Student: The target is a Knr4/Smi1-like domain-containing protein.

Target sequence: MKKEDILEKLNSIEKELNIKLPNFYRKFLSEKIQNEPYIEITGKDQENIYVYNYEYVIERNKTYNIQEVEPNYFLIGQDGDLGYFIYAEKDKESDTIYSLDLGALGSVEMDKEADKEANDIYSLGI

Starting minibinder sequence: GLTEREVRKRARVRFRKAKSIAKALEAAGGDSAELRRQIEEALMSAYEHLSENLPPAATQNIMYQMLGPF

Modelled complex:
Amino acid sequence: MKKEDILEKLNSIEKELNIKLPNFYRKFLSEKIQNEPYIEITGKDQENIYVYNYEYVIERNKTYNIQEVEPNYFLIGQDGDLGYFIYAEKDKESDTIYSLDLGALGSVEMDKEADKEANDIYSLGI
Amino acid sequence: GLTEREVRKRARVRFRKAKSIAKALEAAGGDSAELRRQIEEALMSAYEHLSENLPPAATQNIMYQMLGPF
């Protein structure tokens, strides 16, 4: 799938969810992901971070009810029970990558309890 | 006692160890009984930690997530 086709799918996600996805995330998916269901990133503490492709990411957000329980965040990947998120609203977004265990969703304040993992998705790995 | 979040964090360390050893096993051609034993030991350690600190249902759910495709 070509870069432009992937970006168009991401535009459709933005319209469907009424959010704006950050530029580095859009660029990363359009350049790094192909027809694979995910990209594996090796994190700083030997994490195996699975960043979902543009088709899988919608299913994963629905599976964990993100749009209902954490409407200002978008789930982009996971390492087992640890979810990786970006902040994404209609007119406000951030390149910063956050993490929170999937068991805490809806039970804690995301803004307070999530860990900052990286300044952008390109900085997430080693 | 430990909170569930702390228990999860500690279990993740053990799972990452198991994954690291699994990569070494793959690099060795998948034919090392010692590396297989070390993987089993790390996974068992994670399970024991979860089961000692969390209810069975939570332990099973976390194990499912940790051993899943993601």

Tutor: All structures and outcomes here are computed predictions, plausible but untested by experiment.

Student: What is the expected binding outcome of F70P in the binder?

Tutor: Probably much improved binding, so this candidate becomes the template. Like Phe70, Pro70 rests against the target's Tyr38, Tyr50 and Gln78. It gives up Tyr52, Arg60 and Gly80, and trades packing on Tyr56 for a backbone hydrogen bond. A compact, rigid ring may suit this tyrosine patch.

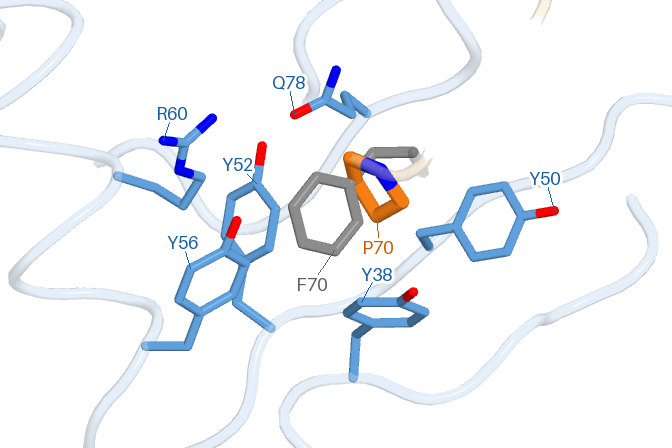
F70P, with the old side chain gray, the new one orange, and target residues including Tyr38, Tyr50 and Tyr56 blue. Only one of the repeated predictions is pictured each time, with dashes for its possible hydrogen bonds; a bond that most other predictions lack is treated as absent in the text.

Student: How would S20A/Q65D change the interaction with the target?

Tutor: It would likely weaken it. Ala20 loses a faint contact with target Gln46. Asp65 gains hydrogen bonds to target Tyr64 and Gln78 but lies against Asp81. Like charges may repel there, though neither edit is isolated.

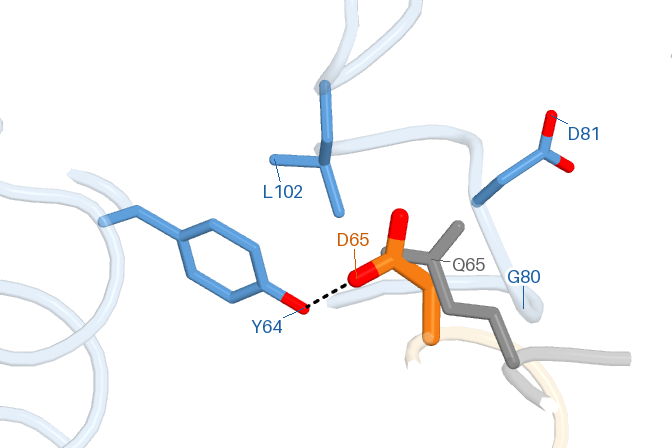
Q65D with target Tyr64, Gly80, Asp81 and Leu102.

Student: Does R5K/K23E bring about stronger binding than the template's?

Tutor: No, predicted binding weakens sharply, with no reliable bound arrangement. In the template's first helix, Arg5 pairs with target Asp101 and Glu113, and Lys23 with Glu40. Reversing the charge beside Glu40 is a plausible cause, but either edit could contribute.

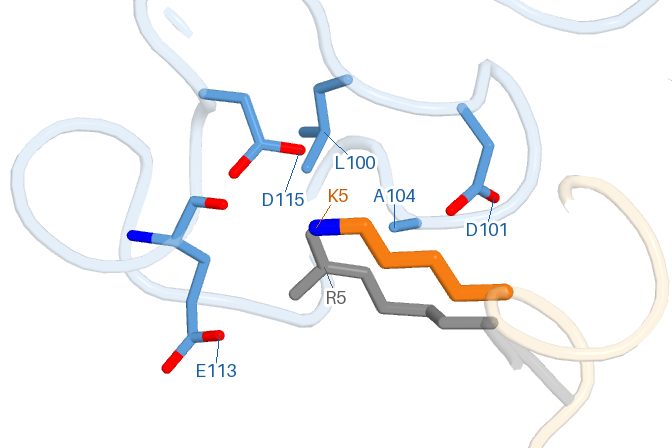
R5K overlaid on the template's pose, with target Asp101, Glu113 and Asp115.

Student: If R5K/A58I went into the binder, would the complex be more or less stable?

Tutor: More stable, by prediction, and both edits join the template. Lys5 switches to target Asp115, while Ile58, in the third helix, makes no lasting contact. Target Asp101 changes salt-bridge partner from binder Arg8 to Arg12, and binder Ile62 meets target Asp81. Neither edit earns sole credit, but Lys5 is tolerated, casting suspicion on K23E in the previous candidate.

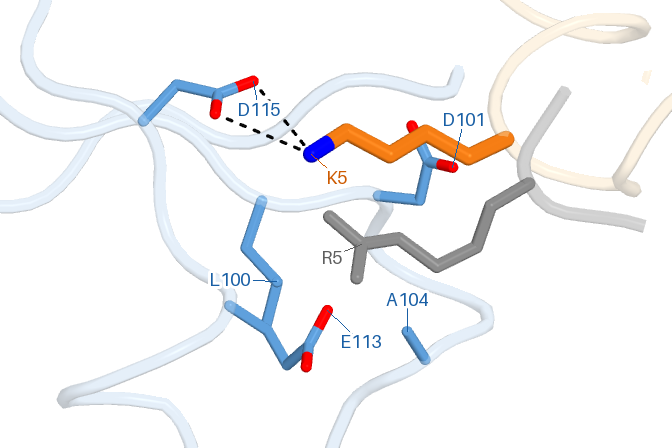
R5K with target Asp101, Glu113 and Asp115.

Student: What binding outcome is expected of P70Q?

Tutor: Probably greatly diminished binding. Gln70 finds no stable hold on the target. Binder Pro69 takes over the packing against target Tyr38 and Tyr50, apparently too little to replace what Pro70 provides.

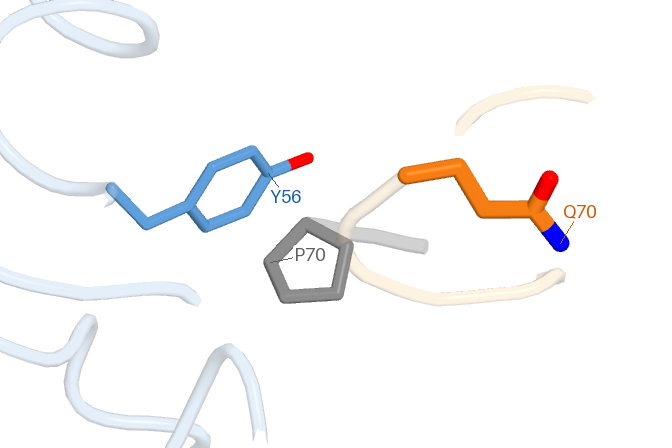
P70Q with target Tyr56, the old binder overlaid on the new pose.

Student: How would R12F alter the interaction?

Tutor: It would likely weaken it severely, leaving the binder's placement uncertain. Arg12, in the first helix, forms salt bridges with target Asp81 and Asp101 and leans on Leu82. Phenylalanine might pack against leucine, but offers the aspartates no charge.

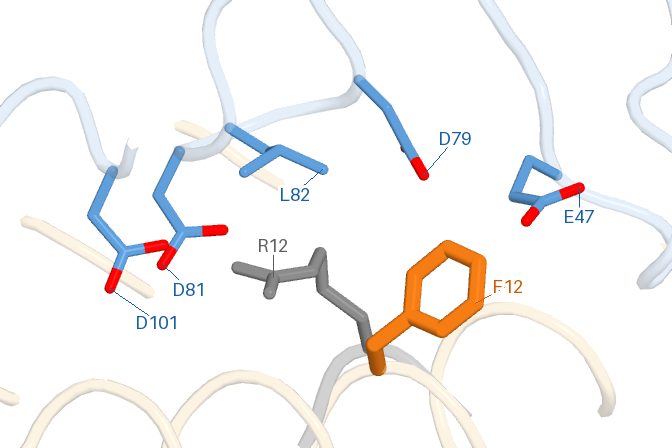
R12F overlaid on the template's pose, with target Asp81, Leu82 and Asp101.

Student: Does Q65F give stronger binding than the template's?

Tutor: No, modelled binding is far weaker. Gln65, in the third helix, sits against target Gly80 and Asp81; Phe65 meets Tyr64, Asp81 and Leu102. Meanwhile binder Arg12 loses target Asp101, and binder Pro70 loses target Gln78. Despite new salt bridges elsewhere, the bulky ring may push important neighbors out of position.

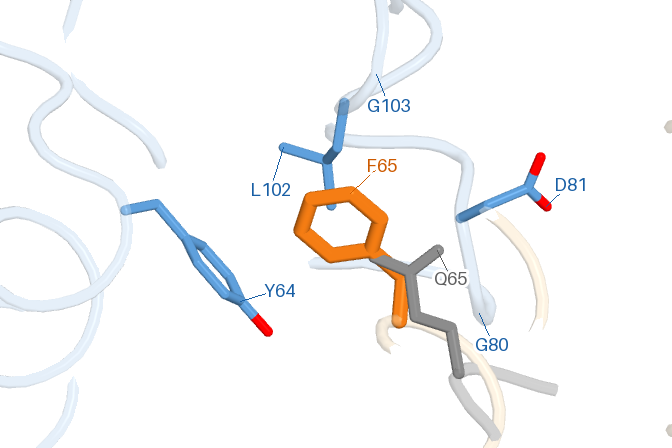
Q65F with target Tyr64, Asp81 and Leu102.

Student: With M66L, would the complex be more or less stable?

Tutor: Less stable, in the model. Both side chains only graze target Gly80 and Asp81, so local contacts explain little. The cost may be indirect, since binder Pro70 slips off target Tyr38 and Tyr50.

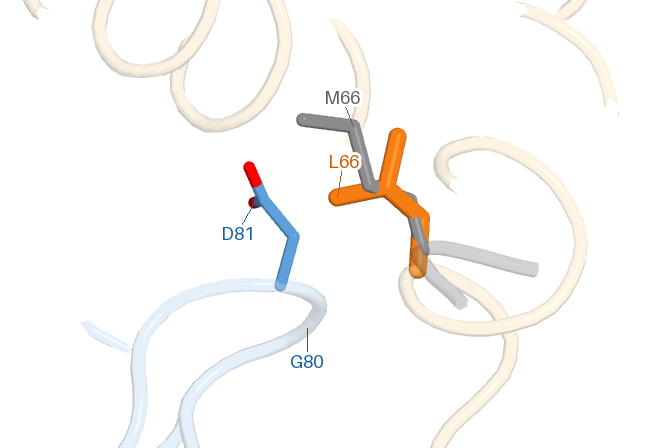
M66L with target Gly80 and Asp81.

Student: What is the expected outcome of K19I?

Tutor: Probably much poorer binding, with no dependable pose. Lys19, in the first helix, lies along target Asn48 and hydrogen-bonds to Tyr50. Isoleucine cannot make that bond, and its branched, nonpolar side chain may fit this polar spot badly.

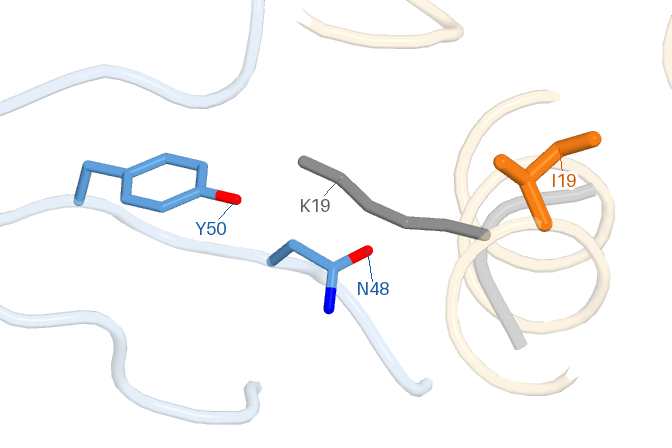
K19I overlaid on the template's pose, with target Asn48 and Tyr50.

Student: How would K5M/Q65R change the interaction?

Tutor: It is predicted to weaken it greatly. Met5 cannot keep the salt bridge to target Asp115. Arg65 pairs with target Asp81, while binder Arg12 loses that pairing. The arginines may compete for the aspartate, though the effects of the edits cannot be separated.

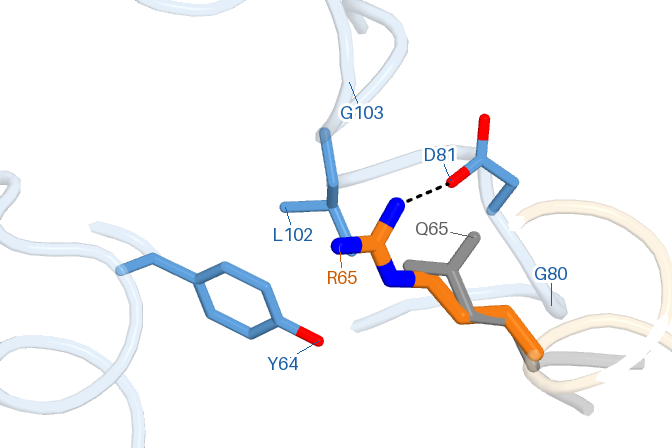
Q65R with target Gly80, Asp81 and Leu102.

Student: Does P70Y bring about stronger binding?

Tutor: No, predicted binding falls steeply. Tyr70 keeps proline's contacts and adds a hydrogen bond to the backbone of target Gly80, which binder Gln65 stops touching. The contacts hardly explain the drop, but phenylalanine also fares poorly here, suggesting that proline's shape beats aromatic bulk.

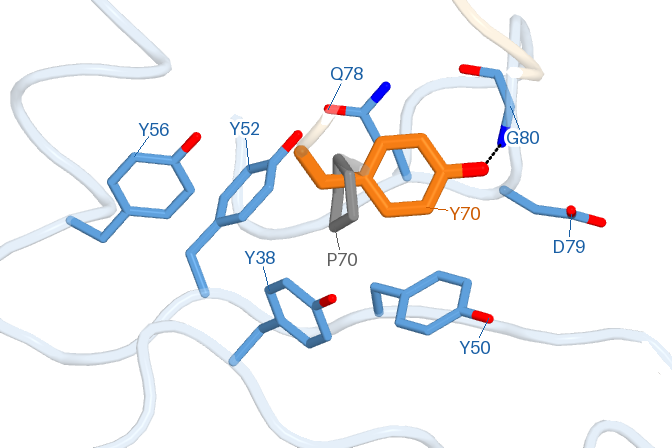
P70Y with target Tyr38, Tyr50, Tyr56 and Gly80.

Student: If R12V/I62R went in, would the complex be more or less stable?

Tutor: Far less stable, by prediction, and no trustworthy pose emerges. Val12 cannot bridge target Asp81 and Asp101. Ile62 sits against that same Asp81, yet an arginine in its place brings no rescue and could do harm of its own.

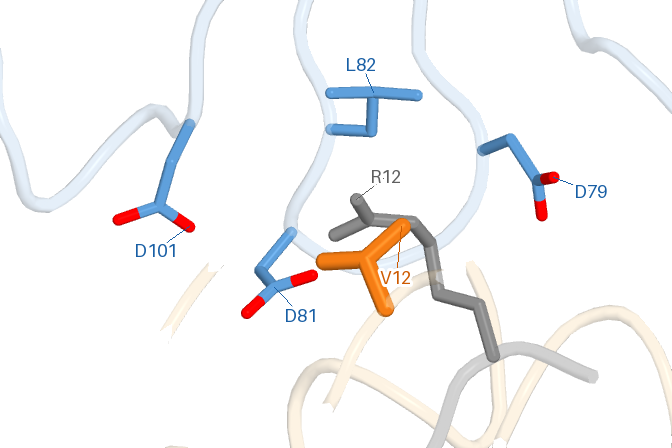
R12V with target Asp81, Leu82 and Asp101.

Student: What should we expect from R12K?

Tutor: Probably greatly reduced binding, again without a settled pose. Lysine keeps the positive charge, so charge alone seems insufficient. Spanning target Asp81 and Asp101 may take arginine's reach and its broad guanidinium group, which donates hydrogen bonds in several directions.

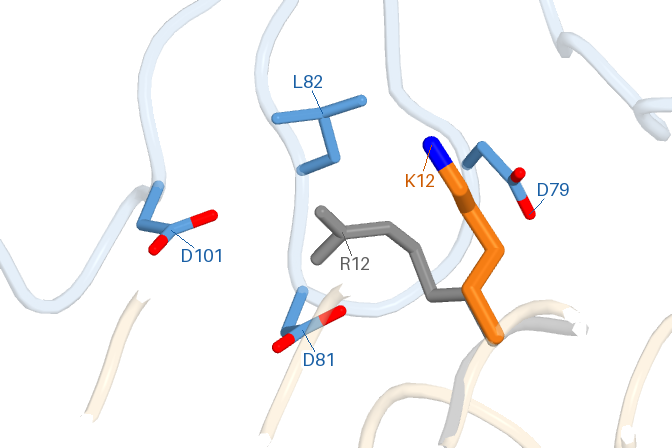
R12K overlaid on the template's pose, with target Asp81, Leu82 and Asp101.

Student: How would M66H affect the interaction?

Tutor: It would likely strengthen it, and His66 joins the template. Where methionine only skims the surface, histidine packs against target Gly80 and hydrogen-bonds to both the backbone and side chain of Asp81. Those polar bonds, unavailable to leucine too, plausibly explain the gain.

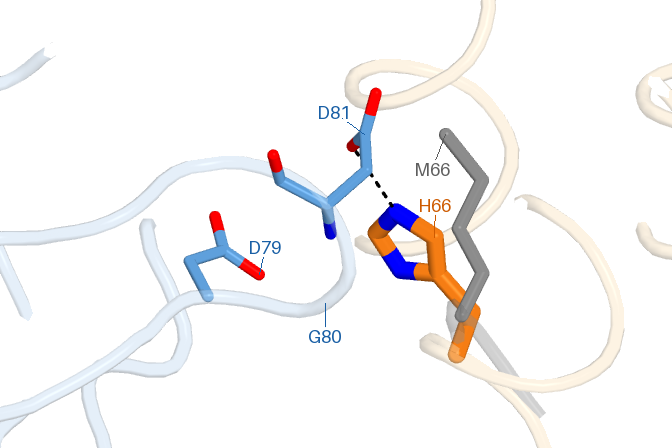
M66H with target Asp79, Gly80 and Asp81.

Student: Does R12W give stronger binding than this template's?

Tutor: No, computed binding is much weaker, and the binder cannot be placed with confidence. Tryptophan is large but uncharged, so it presumably cannot replace Arg12's salt bridges to target Asp81 and Asp101.

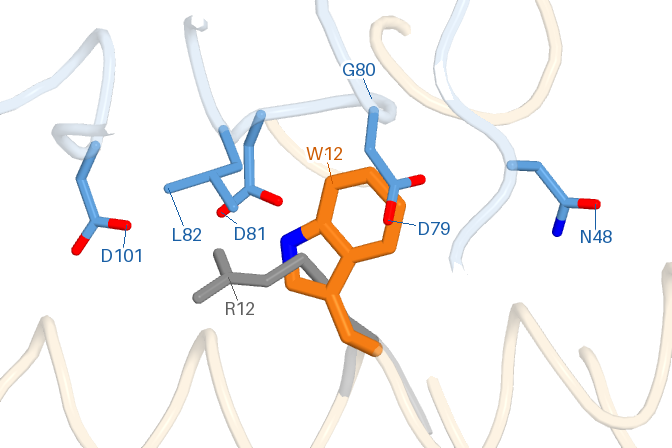
R12W overlaid on the template's pose, with target Asp81, Leu82 and Asp101.

Student: Would K19A make the complex more or less stable?

Tutor: About equally stable, in the model, so the template keeps Lys19. Ala19 loses the hydrogen bond to target Tyr50 and only brushes Asn48. Lysine's contacts thus look dispensable, and isoleucine's problem may be its shape, although that candidate also lacks His66.

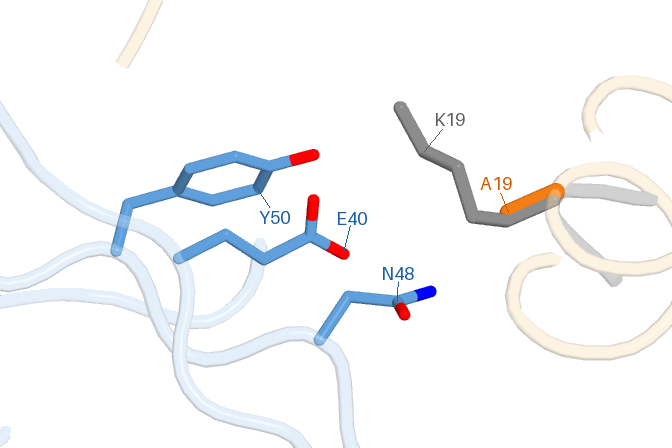
K19A with target Glu40, Asn48 and Tyr50.

Student: What is the expected binding outcome of P70G?

Tutor: Probably diminished binding. Gly70 loses the packing against target Tyr38 and Tyr50 and the bond to Tyr56, and scarcely reaches Arg60 and Gln78. It likely lacks both proline's surface and its stiffness, yet costs less than glutamine or tyrosine, perhaps because it has no side chain to accommodate.

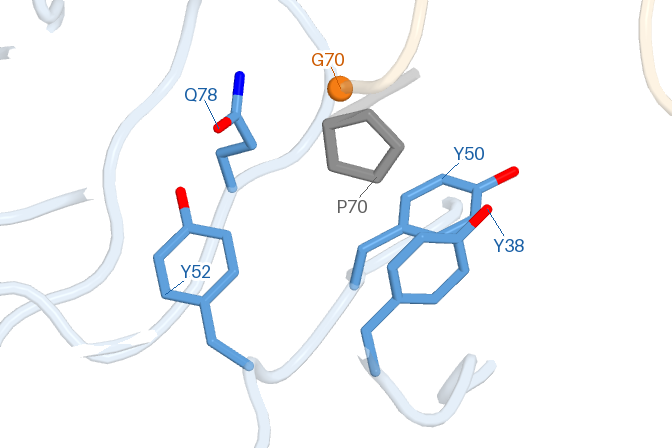
P70G with target Tyr38, Tyr50, Tyr52 and Gln78.

Student: Which candidate is best overall?

Tutor: The one carrying R5K/A58I/M66H/F70P. It is predicted to bind far better than the start, with a confidently modelled interface.

Its sequence: GLTEKEVRKRARVRFRKAKSIAKALEAAGGDSAELRRQIEEALMSAYEHLSENLPPAITQNIMYQHLGPP

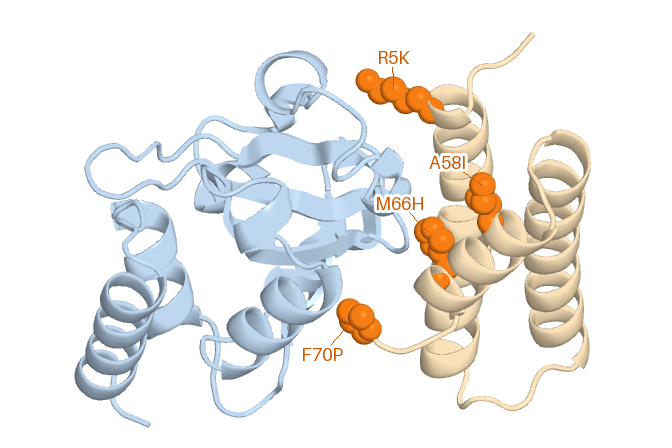
The whole final complex, target pale blue and binder pale orange, with side chains that differ from the start as orange spheres.

Student: So what does this target want from a binder?

Tutor: The predictions favor a positively charged first helix facing the target's acidic residues. Binder position 12 needs arginine, spanning target Asp81 and Asp101; even lysine is a poor substitute. Binder Lys5, Arg8, Arg16 and Lys23 add salt bridges to target Asp115, Asp81, Asp79 and Glu40, respectively. Position 19 accepts lysine or alanine.

On the third helix, they favor polar Gln65 and His66 against target Gly80 and Asp81, with Ile62 packing alongside. At the binder's tip, they favor compact Pro70 on the target's tyrosine patch.

They disfavor isoleucine at 19, phenylalanine at 65, leucine at 66, and aromatic or flexible residues at 70. A charge at 65, an acid at 23 and an uncharged residue at 5 also look unfavorable, though that evidence comes only from paired edits.